# Fitting a nanobody to a DUF6314 family protein

How does a binder cover a surface where oily side chains lie among charged ones? Burying a nonpolar group is usually favorable, but burying a charge strips away its water, a cost that a well-placed partner must repay. The site studied here, on a DUF6314 family protein from Rhodobacterales, poses this problem across several β-strands and their loops.

The target sequence is: MEMSPGAGPRLPQALLDFAGTWKFSRKIHDRLSHQVISVDGTARLEPDAEGLGYSEESVMHLADHAPMHGTRRYLWRHDGAEVAVYFADGAPFHRFALGQATPEAAHWCDPDSYAVTYDFADWPVWRTTWTVTGPRKDYLMETLLARAG

The binder is a 125-residue nanobody that starts as: QVQLVETGGGLVQTGGSLRLSCKASGRTSSLKNMGWFRQAPGKERDFVAKIDLIFGELTYADSVKGRFTISRDNASNMVYLLMNNLKPEDTAVYYCAASESMFAFGSDDSGDLYWGQGTQVTVSS

Here is the predicted structure of the unmutated complex.
Amino acid sequence: MEMSPGAGPRLPQALLDFAGTWKFSRKIHDRLSHQVISVDGTARLEPDAEGLGYSEESVMHLADHAPMHGTRRYLWRHDGAEVAVYFADGAPFHRFALGQATPEAAHWCDPDSYAVTYDFADWPVWRTTWTVTGPRKDYLMETLLARAG
Amino acid sequence: QVQLVETGGGLVQTGGSLRLSCKASGRTSSLKNMGWFRQAPGKERDFVAKIDLIFGELTYADSVKGRFTISRDNASNMVYLLMNNLKPEDTAVYYCAASESMFAFGSDDSGDLYWGQGTQVTVSS
């Protein structure tokens, strides 16, 4: 008996592969103050006229404090072999390549440097890692995402 | 240092709207959050809303969610608070606040905030 190769992890090949609802967990490491903060939430990537609208709702867990609730919104757009990510007002944020297991991107916001690595090796489980460095900033933010339901 | 200047306060009737503005100047590139607090007479200063200047995350106190909207204009270093459906209990001095800490607005961290001088909002019944 010959088995077909198993479906190994598949990389996202197109913008619409991200569509749907994602549960996430996030840890934020402020390496200057040595604080570590846990966040959970839900991200939705829903079709719009030009690509996907990204929205997330989150709960930040603080020691000895009531949880804080937050939201974020971005625009995700197809651009050749890349996904272009914009802030909700249309300002450019960053871009990452499709078809790679660990694409990287940078975003400069003077005087700080923002770098992100996407990790799709276990797709549809995926991870983002942000590093923010500058004269008064040193953060590591890791987010793990899985399909909800 | 960072300086914050609020404008847009005033007198408004119940159900009305106001837009507060906050201009940040000085060494603003170190800021991670900007937002609004308010203080009614005889009460402690309470959180209203904030915007994360790195990733654009928005946070609101439950008492204003759905009625107030925080936004920013990066080109002018302006942060706005649009206040709709105002109620008499919204009467307070509103303070713009800014922080160099990721978490300044979510804990007992008032010592790490920059503050404006405040603008009075009065909602008549």

All structures, and every verdict on whether binding rises, falls or holds, come from computation rather than measurement. Each step makes a substitution in the parent sequence, meaning the best design so far. Residues are numbered sequentially along each chain, without an antibody numbering scheme.

## Phe55Tyr

Binder Phe55, in CDR2, nestles against target Arg72, Phe93, Trp130 and Met141, and its backbone hydrogen-bonds to target Tyr74. Is Phe55Tyr expected to enhance or reduce affinity?

It is expected to reduce it greatly. The variant cannot be placed reliably on the target, so its contacts are unknown. The added hydroxyl may be hard to accommodate among largely nonpolar neighbors. Phenylalanine stays.

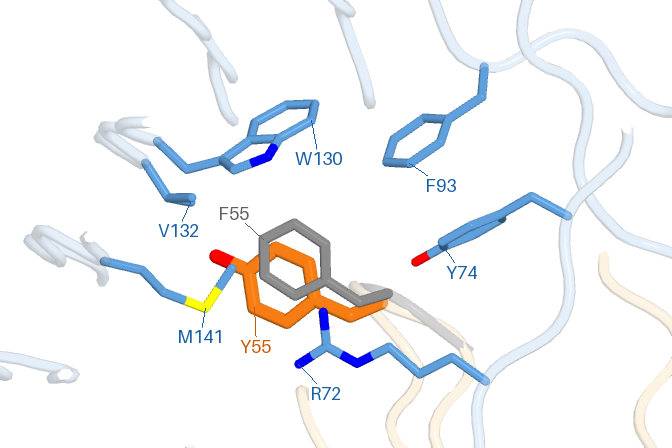
Phe55Tyr is laid onto the parent's pose, with the old side chain in gray, the new one in orange and target residues including Phe93, Trp130 and Met141 in blue. These views use one predicted model apiece and draw its polar contacts as dashes; the text counts only contacts that most of the models share.

## Met102Lys

In CDR3, binder Met102 rests against target Tyr139. Is predicted binding impaired by Met102Lys?

Not at all; it is enhanced. The lysine still lies against Tyr139, although its charge comes near that of target Arg72. The pose shifts, bringing binder Thr59 onto target Met60 and binder Asp112 into a salt bridge with target Arg136. These gains plausibly outweigh the repulsion, and Met102Lys joins the parent sequence.

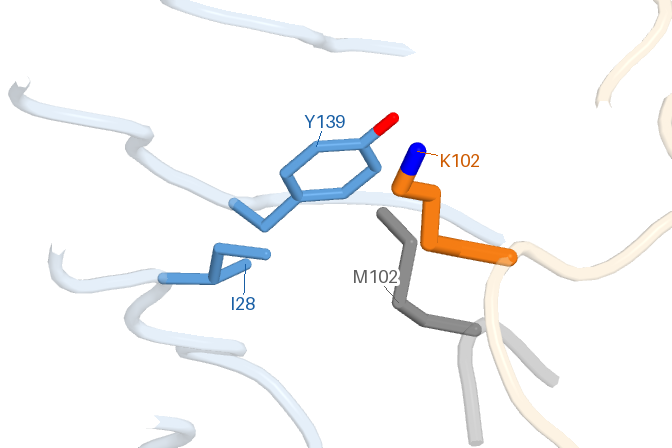
Met102Lys is shown with target Ile28 and Tyr139.

## Asp112Glu

Binder Asp112, in CDR3, now pairs with target Arg136. Is the Asp112Glu variant predicted to be worse at binding than the parent sequence?

Yes, it is worse. Glutamate finds no lasting partner, and binder Thr59 leaves target Met60. Since the charge is unchanged, the extra methylene probably spoils the geometry of the pair.

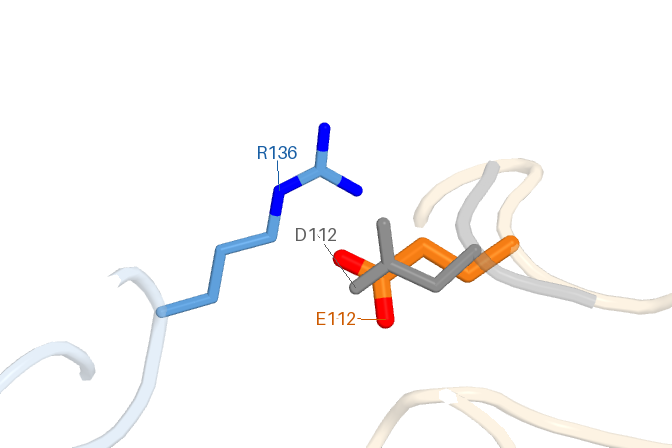
Asp112Glu is shown with target Arg136.

## Leu58Ala

Binder Leu58, in CDR2, hydrogen-bonds to target Thr71, backbone to backbone. Is the Leu58Ala variant modelled as a stronger or weaker binder than the parent sequence?

Much weaker. The backbone bond survives, and binder Lys65 gains a hydrogen bond to target His69, but binder Thr59 and Asp112 lose target Met60 and Arg136, respectively. The leucine side chain may help hold the binder in the shape that those contacts need.

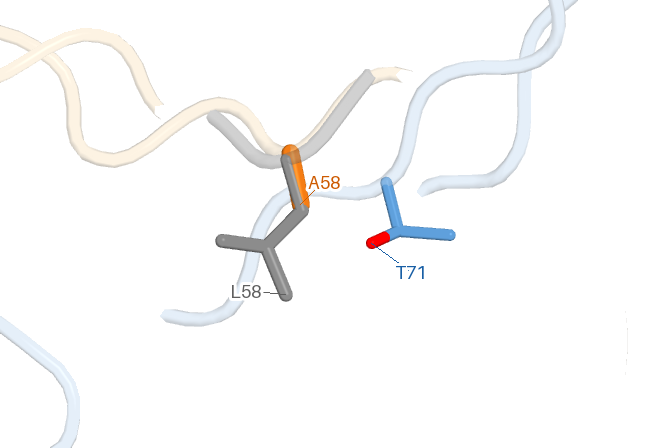
Leu58Ala appears beside target Thr71.

## Leu58Met

Methionine offers nonpolar bulk similar to that of binder Leu58, whose backbone meets target Thr71. How should Leu58Met rank against the parent sequence in computed binding?

Far below it. The bond to Thr71 again persists while the contacts with target Met60 and Arg136 disappear. Bulk alone seems insufficient, perhaps because a flexible, unbranched chain gives less support than leucine.

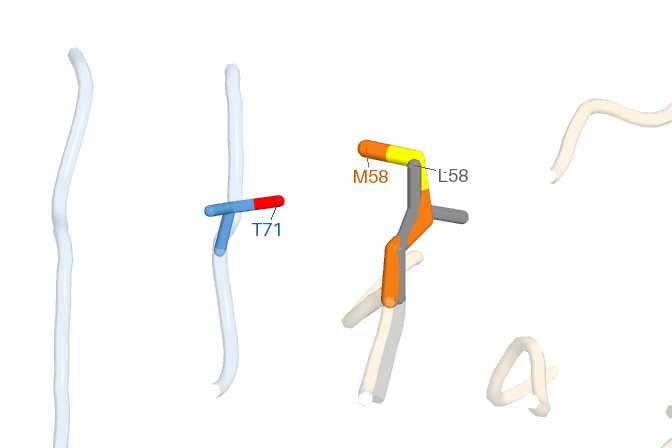
Leu58Met appears beside target Thr71.

## Ile54Met

Binder Ile54, in CDR2, sits against target Cys109 and Tyr114. Is Ile54Met expected to raise or lower affinity?

It is expected to lower it. Methionine keeps Tyr114 but loses Cys109, and the pose moves. Binder Glu57 gains contacts with target Ser58 and Gly70, while binder Phe47, Thr59 and Tyr60 lose theirs with target Met68, Met60 and His69, respectively. Isoleucine's compact shape probably helps seat this whole face of the nanobody.

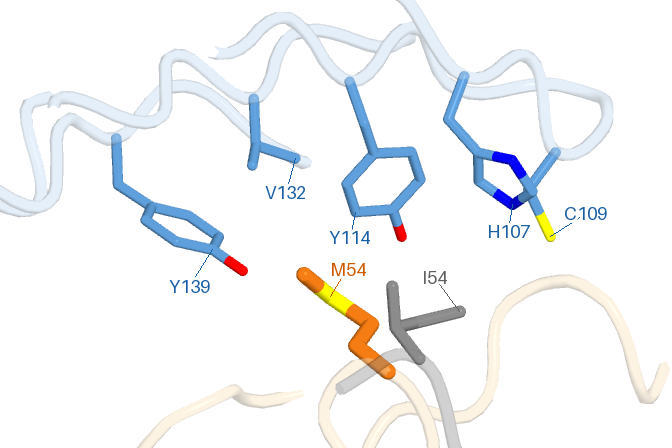
Ile54Met is shown among target residues including His107, Cys109 and Tyr114.

## Leu58Gln

This step puts a polar amide in place of binder Leu58, the backbone partner of target Thr71. Does Leu58Gln impair predicted binding?

Yes, severely. The backbone bond holds, but the binder shifts, separating its Ile54, Thr59 and Asp112 from target Cys109, Met60 and Arg136. Once more the losses lie elsewhere, which suggests a structural role for leucine.

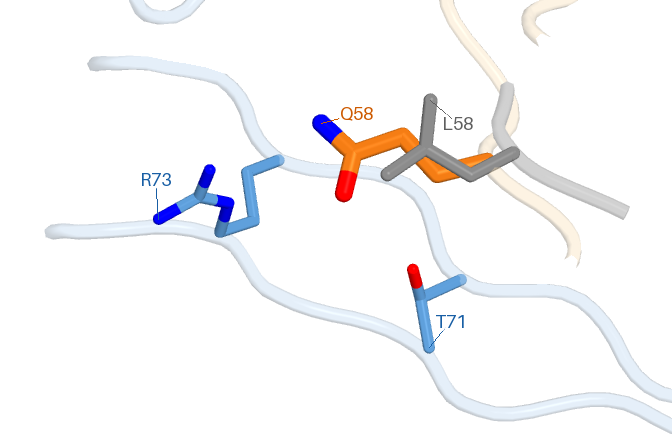
Leu58Gln is shown with target Thr71 and Arg73.

## Leu58Lys

Lysine brings a long chain and a positive charge to binder position 58, where leucine's backbone bonds to target Thr71. Is the Leu58Lys variant computed to bind worse than the parent sequence?

Yes, far worse. No dependable bound arrangement emerges, so contacts cannot explain the result. A charged, unbranched chain is presumably a poor stand-in for leucine.

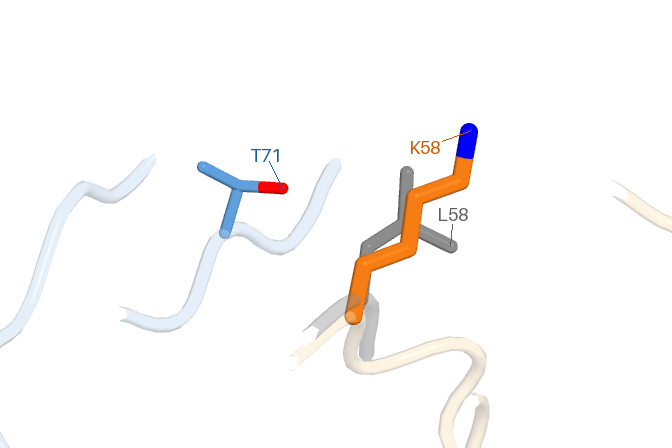
Leu58Lys appears beside target Thr71.

## Glu57His

Binder Glu57, in CDR2, touches target Met60 and forms a salt bridge with target Arg72, but it also lies near the like charge of target Glu56. Is Glu57His predicted to give a stronger or weaker binder than the parent sequence?

A much weaker one, whose position on the target is uncertain. Histidine is mostly neutral, and losing the salt bridge likely costs more than is gained by easing the repulsion.

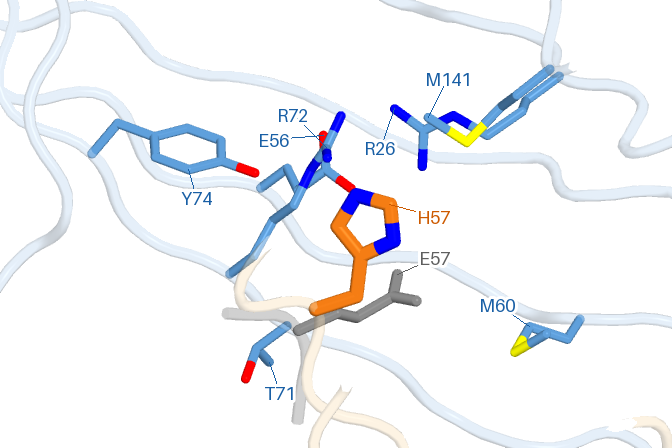
Glu57His is shown among target residues including Glu56, Met60 and Arg72.

## Asp112Gln

Glutamine removes the charge with which binder Asp112 engages target Arg136. Where should Asp112Gln rank against the parent sequence in predicted binding?

Far below it. The amide makes no persistent target contact, and binder Thr59 loses target Met60. Glutamine fares worse than the similarly sized glutamate, so negative charge here appears useful in this parent.

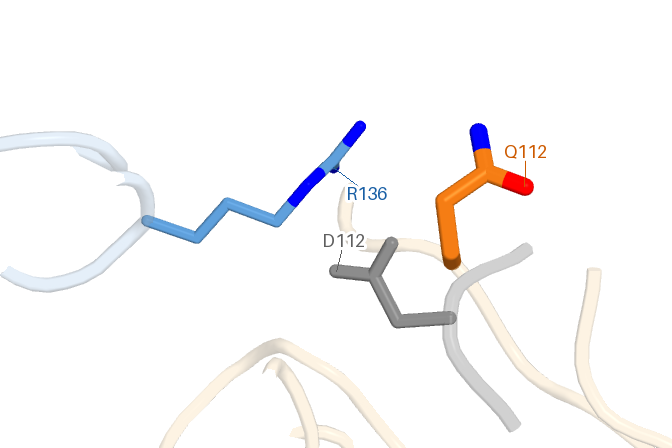
Asp112Gln is shown with target Arg136.

## Ile54Leu

Leucine is an isomer of binder Ile54, which contacts target Cys109 and Tyr114. Should we expect Ile54Leu to enhance or reduce affinity?

The prediction is a reduction. In a shifted pose, leucine keeps Tyr114 and reaches target Lys137 and Tyr139, but it gives up Cys109. The binder's contacts with target Met60 and Arg136 also go. Together with the methionine result, this suggests that isoleucine's branch near the backbone matters.

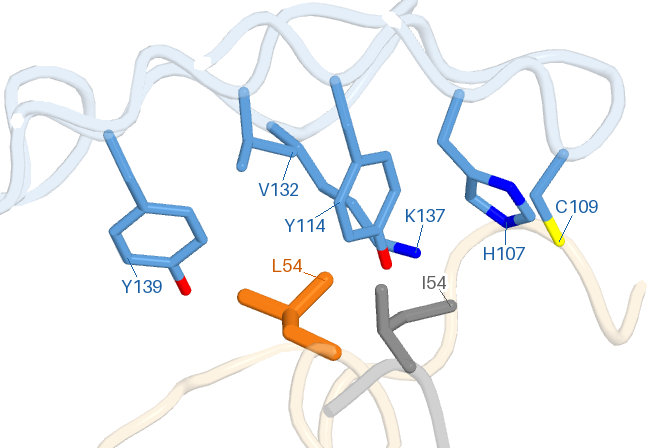
Ile54Leu is shown among target residues including Cys109, Tyr114, Lys137 and Tyr139.

## Phe55Tyr in the Met102Lys background

With Lys102 in place, binder Phe55 lies against target Phe93, Tyr114, Trp130 and Met141 and retains its backbone bond to target Tyr74. Is modelled binding impaired by Phe55Tyr in this setting?

Yes, heavily, and again the variant has no trustworthy placement. The same result in both backgrounds supports the idea that this aromatic pocket has no room or partner for a hydroxyl.

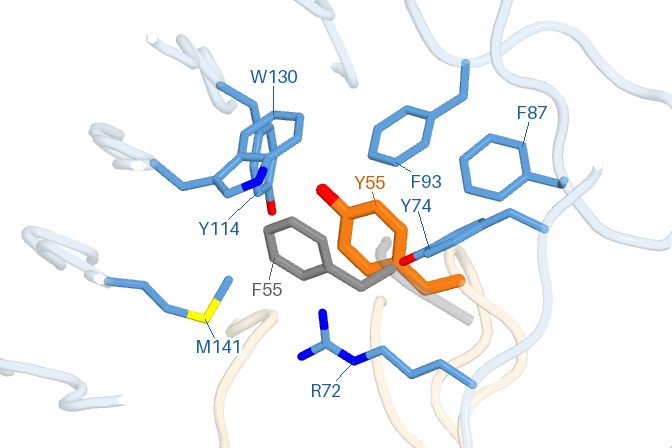
Phe55Tyr is shown among target residues including Tyr74, Phe93, Tyr114, Trp130 and Met141.

## Leu58Val

Valine shortens binder Leu58, whose backbone pairs with target Thr71, and moves its branch inward. Is the Leu58Val variant predicted to bind worse than the parent sequence?

Yes, though the loss is smaller than with the other replacements here. Valine keeps the backbone bond and also leans on Thr71. As the pose shifts, binder Glu57 gains target Ser58 and Gly70, while binder Phe47, Ile54 and Phe55 lose target Met68, Cys109 and Tyr114, respectively. The position seems to prefer a branched aliphatic side chain, with leucine fitting best.

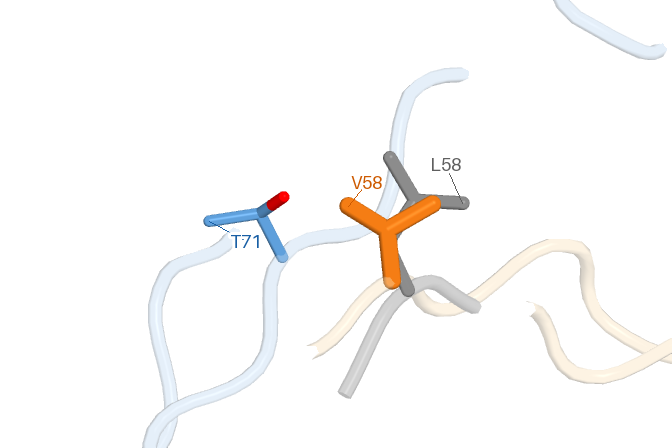
Leu58Val appears beside target Thr71.

## Lys32Tyr

Binder Lys32, in CDR1, lies along target Lys137 and forms a salt bridge with the target's own Asp112. Is the Lys32Tyr variant expected to be a stronger or weaker binder than the parent sequence?

Weaker. Tyrosine keeps the Lys137 contact and both touches and hydrogen-bonds to target Tyr139. Binder Lys102 also reaches target Ile28, and the backbone of binder Gly106 bonds to target His65. These additions apparently fail to repay the lost salt bridge.

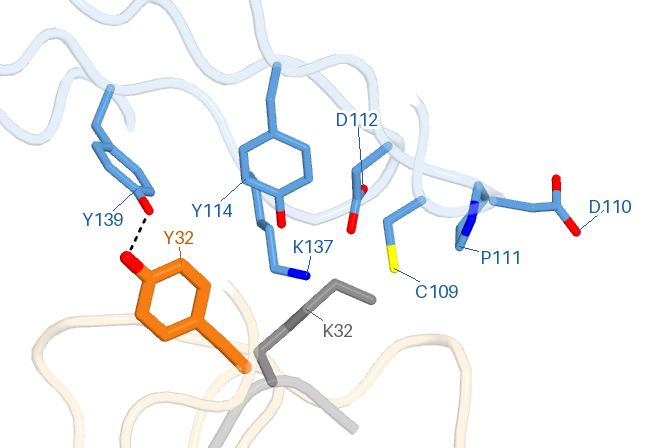
Lys32Tyr is shown among target residues including Asp112, Lys137 and Tyr139.

## Asp112Arg

This substitution reverses the charge of binder Asp112, the partner of target Arg136. How should Asp112Arg rank against the parent sequence in modelled binding?

Far below it. The new arginine has no stable target contact and may be repelled by Arg136. Binder Lys65 and Asn74 gain hydrogen bonds to target His69 and Asp89, while binder Thr59 loses target Met60. The parent sequence still carries only Met102Lys.

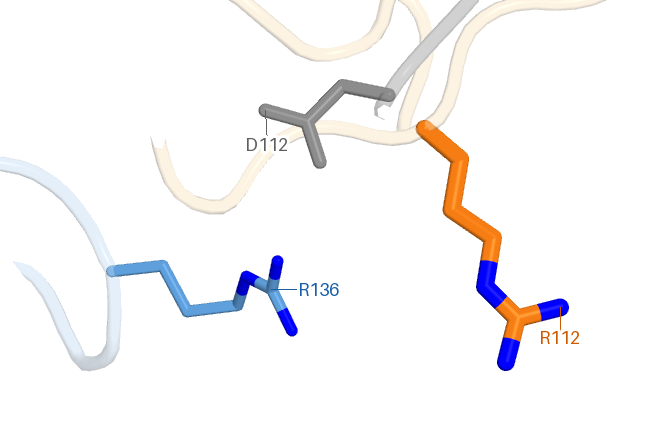
Asp112Arg is shown with target Arg136.

## Gly56Arg

Binder Gly56, in CDR2, only grazes target Thr71 and Phe87. Is Gly56Arg expected to be affinity-enhancing or affinity-reducing?

It is expected to be enhancing. Arginine lies against Phe87 and forms a salt bridge with target Asp89. It likely suits this spot because its long chain can cover an aromatic ring while its charged tip reaches a carboxylate. Gly56Arg is carried forward.

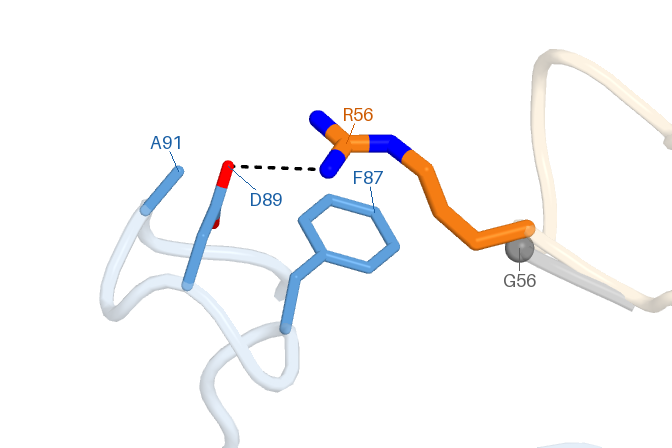
Gly56Arg is shown with target Phe87, Asp89 and Ala91.

## Asp112Tyr

In the Gly56Arg/Met102Lys parent, binder Asp112 no longer holds a consistent contact with the target. Is predicted binding impaired by Asp112Tyr?

No, it is enhanced, and the substitution is kept. Tyrosine has no regular target partner either. Elsewhere, hydrogen bonds appear between binder Lys32 and the backbone of target Asp110, between the backbone of binder Ile54 and target His107, and between the backbones of binder Asp62 and target Pro67. Binder Lys32, Ile54 and Phe55 part from target Lys137, Cys109 and Tyr114, respectively.

The benefit seems indirect, and the contacts do not reveal how tyrosine produces it. Earlier substitutions here broke a salt bridge that this parent already lacks, so they are not a like-for-like comparison.

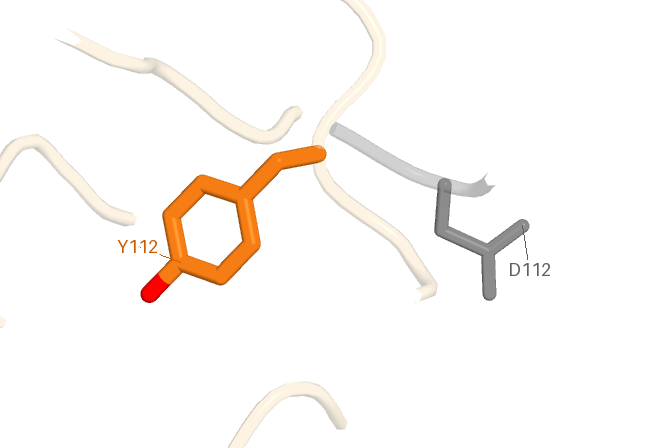
Asp112Tyr is shown with no target residue near enough to draw.

## Leu53Tyr

Binder Leu53, in CDR2, makes only glancing contact with target Cys109. Is the Leu53Tyr variant computed to be worse at binding than the parent sequence?

Yes, it is worse, so leucine stays. Tyrosine settles on no target residue. Binder Ile54, Phe55 and Phe105 gain contacts with target Cys109, Arg72 and Ile37, but the hydrogen bond to target His107 is lost, as is the packing of binder Asp62 and Lys102 against target Pro67 and Val132. The larger ring may disturb its neighbors, though this mixed exchange gives no clear cause.

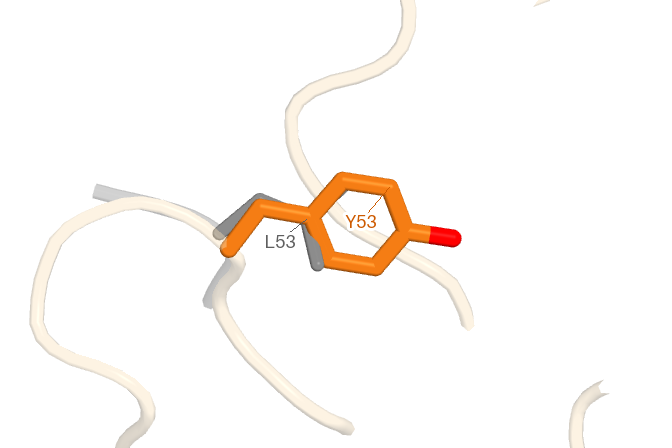
Leu53Tyr is shown with no target residue near enough to draw.

## Gly56Arg/Met102Lys/Asp112Tyr

The best design overall is Gly56Arg/Met102Lys/Asp112Tyr. It is predicted to bind far better than the starting nanobody, and its interface is modelled with confidence.

Its sequence is: QVQLVETGGGLVQTGGSLRLSCKASGRTSSLKNMGWFRQAPGKERDFVAKIDLIFRELTYADSVKGRFTISRDNASNMVYLLMNNLKPEDTAVYYCAASESKFAFGSDDSGYLYWGQGTQVTVSS

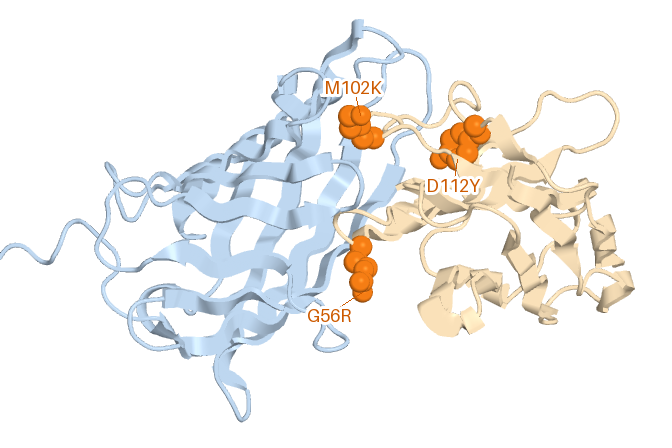
The whole final complex is shown with the target in pale blue, the binder in pale orange and the side chains of Gly56Arg/Met102Lys/Asp112Tyr as orange spheres.

## What this target wants from a binder

The predictions favor an interface built around CDR2 and the adjoining framework. Binder Leu58, Tyr60 and Asp62 pair their backbones with target Thr71, His69 and Pro67, while binder Phe47 and Thr59 cover target Met68, with Thr59 also reaching Met60.

Within CDR2, the favored side chains are isoleucine at 54 against target Tyr114, and phenylalanine at 55 among target Phe93, Trp130, Leu140 and Met141. Opposite charges follow, with arginine at 56 for target Asp89 and glutamate at 57 for target Arg72. Leucine is preferred at 58, even though its contact runs through the backbone.

Outside CDR2, the predictions favor lysine at binder positions 32 and 102, which in the final model meet the backbone of target Asp110 and the carboxylate of target Asp112, respectively. Binder Phe103 and Phe105 add nonpolar contact around target Leu140, although neither is varied here. Tyrosine is favored at binder position 112, on evidence from the Gly56Arg/Met102Lys background alone.

The same predictions argue against tyrosine at binder positions 32, 53 and 55, histidine in place of the acid at 57, and even conservative swaps at 54 and 58. They also disfavor glutamate, glutamine or arginine at binder position 112 while its aspartate pairs with target Arg136. Because a substitution often changes contacts far from its own position, each is best judged across the whole interface of its current parent.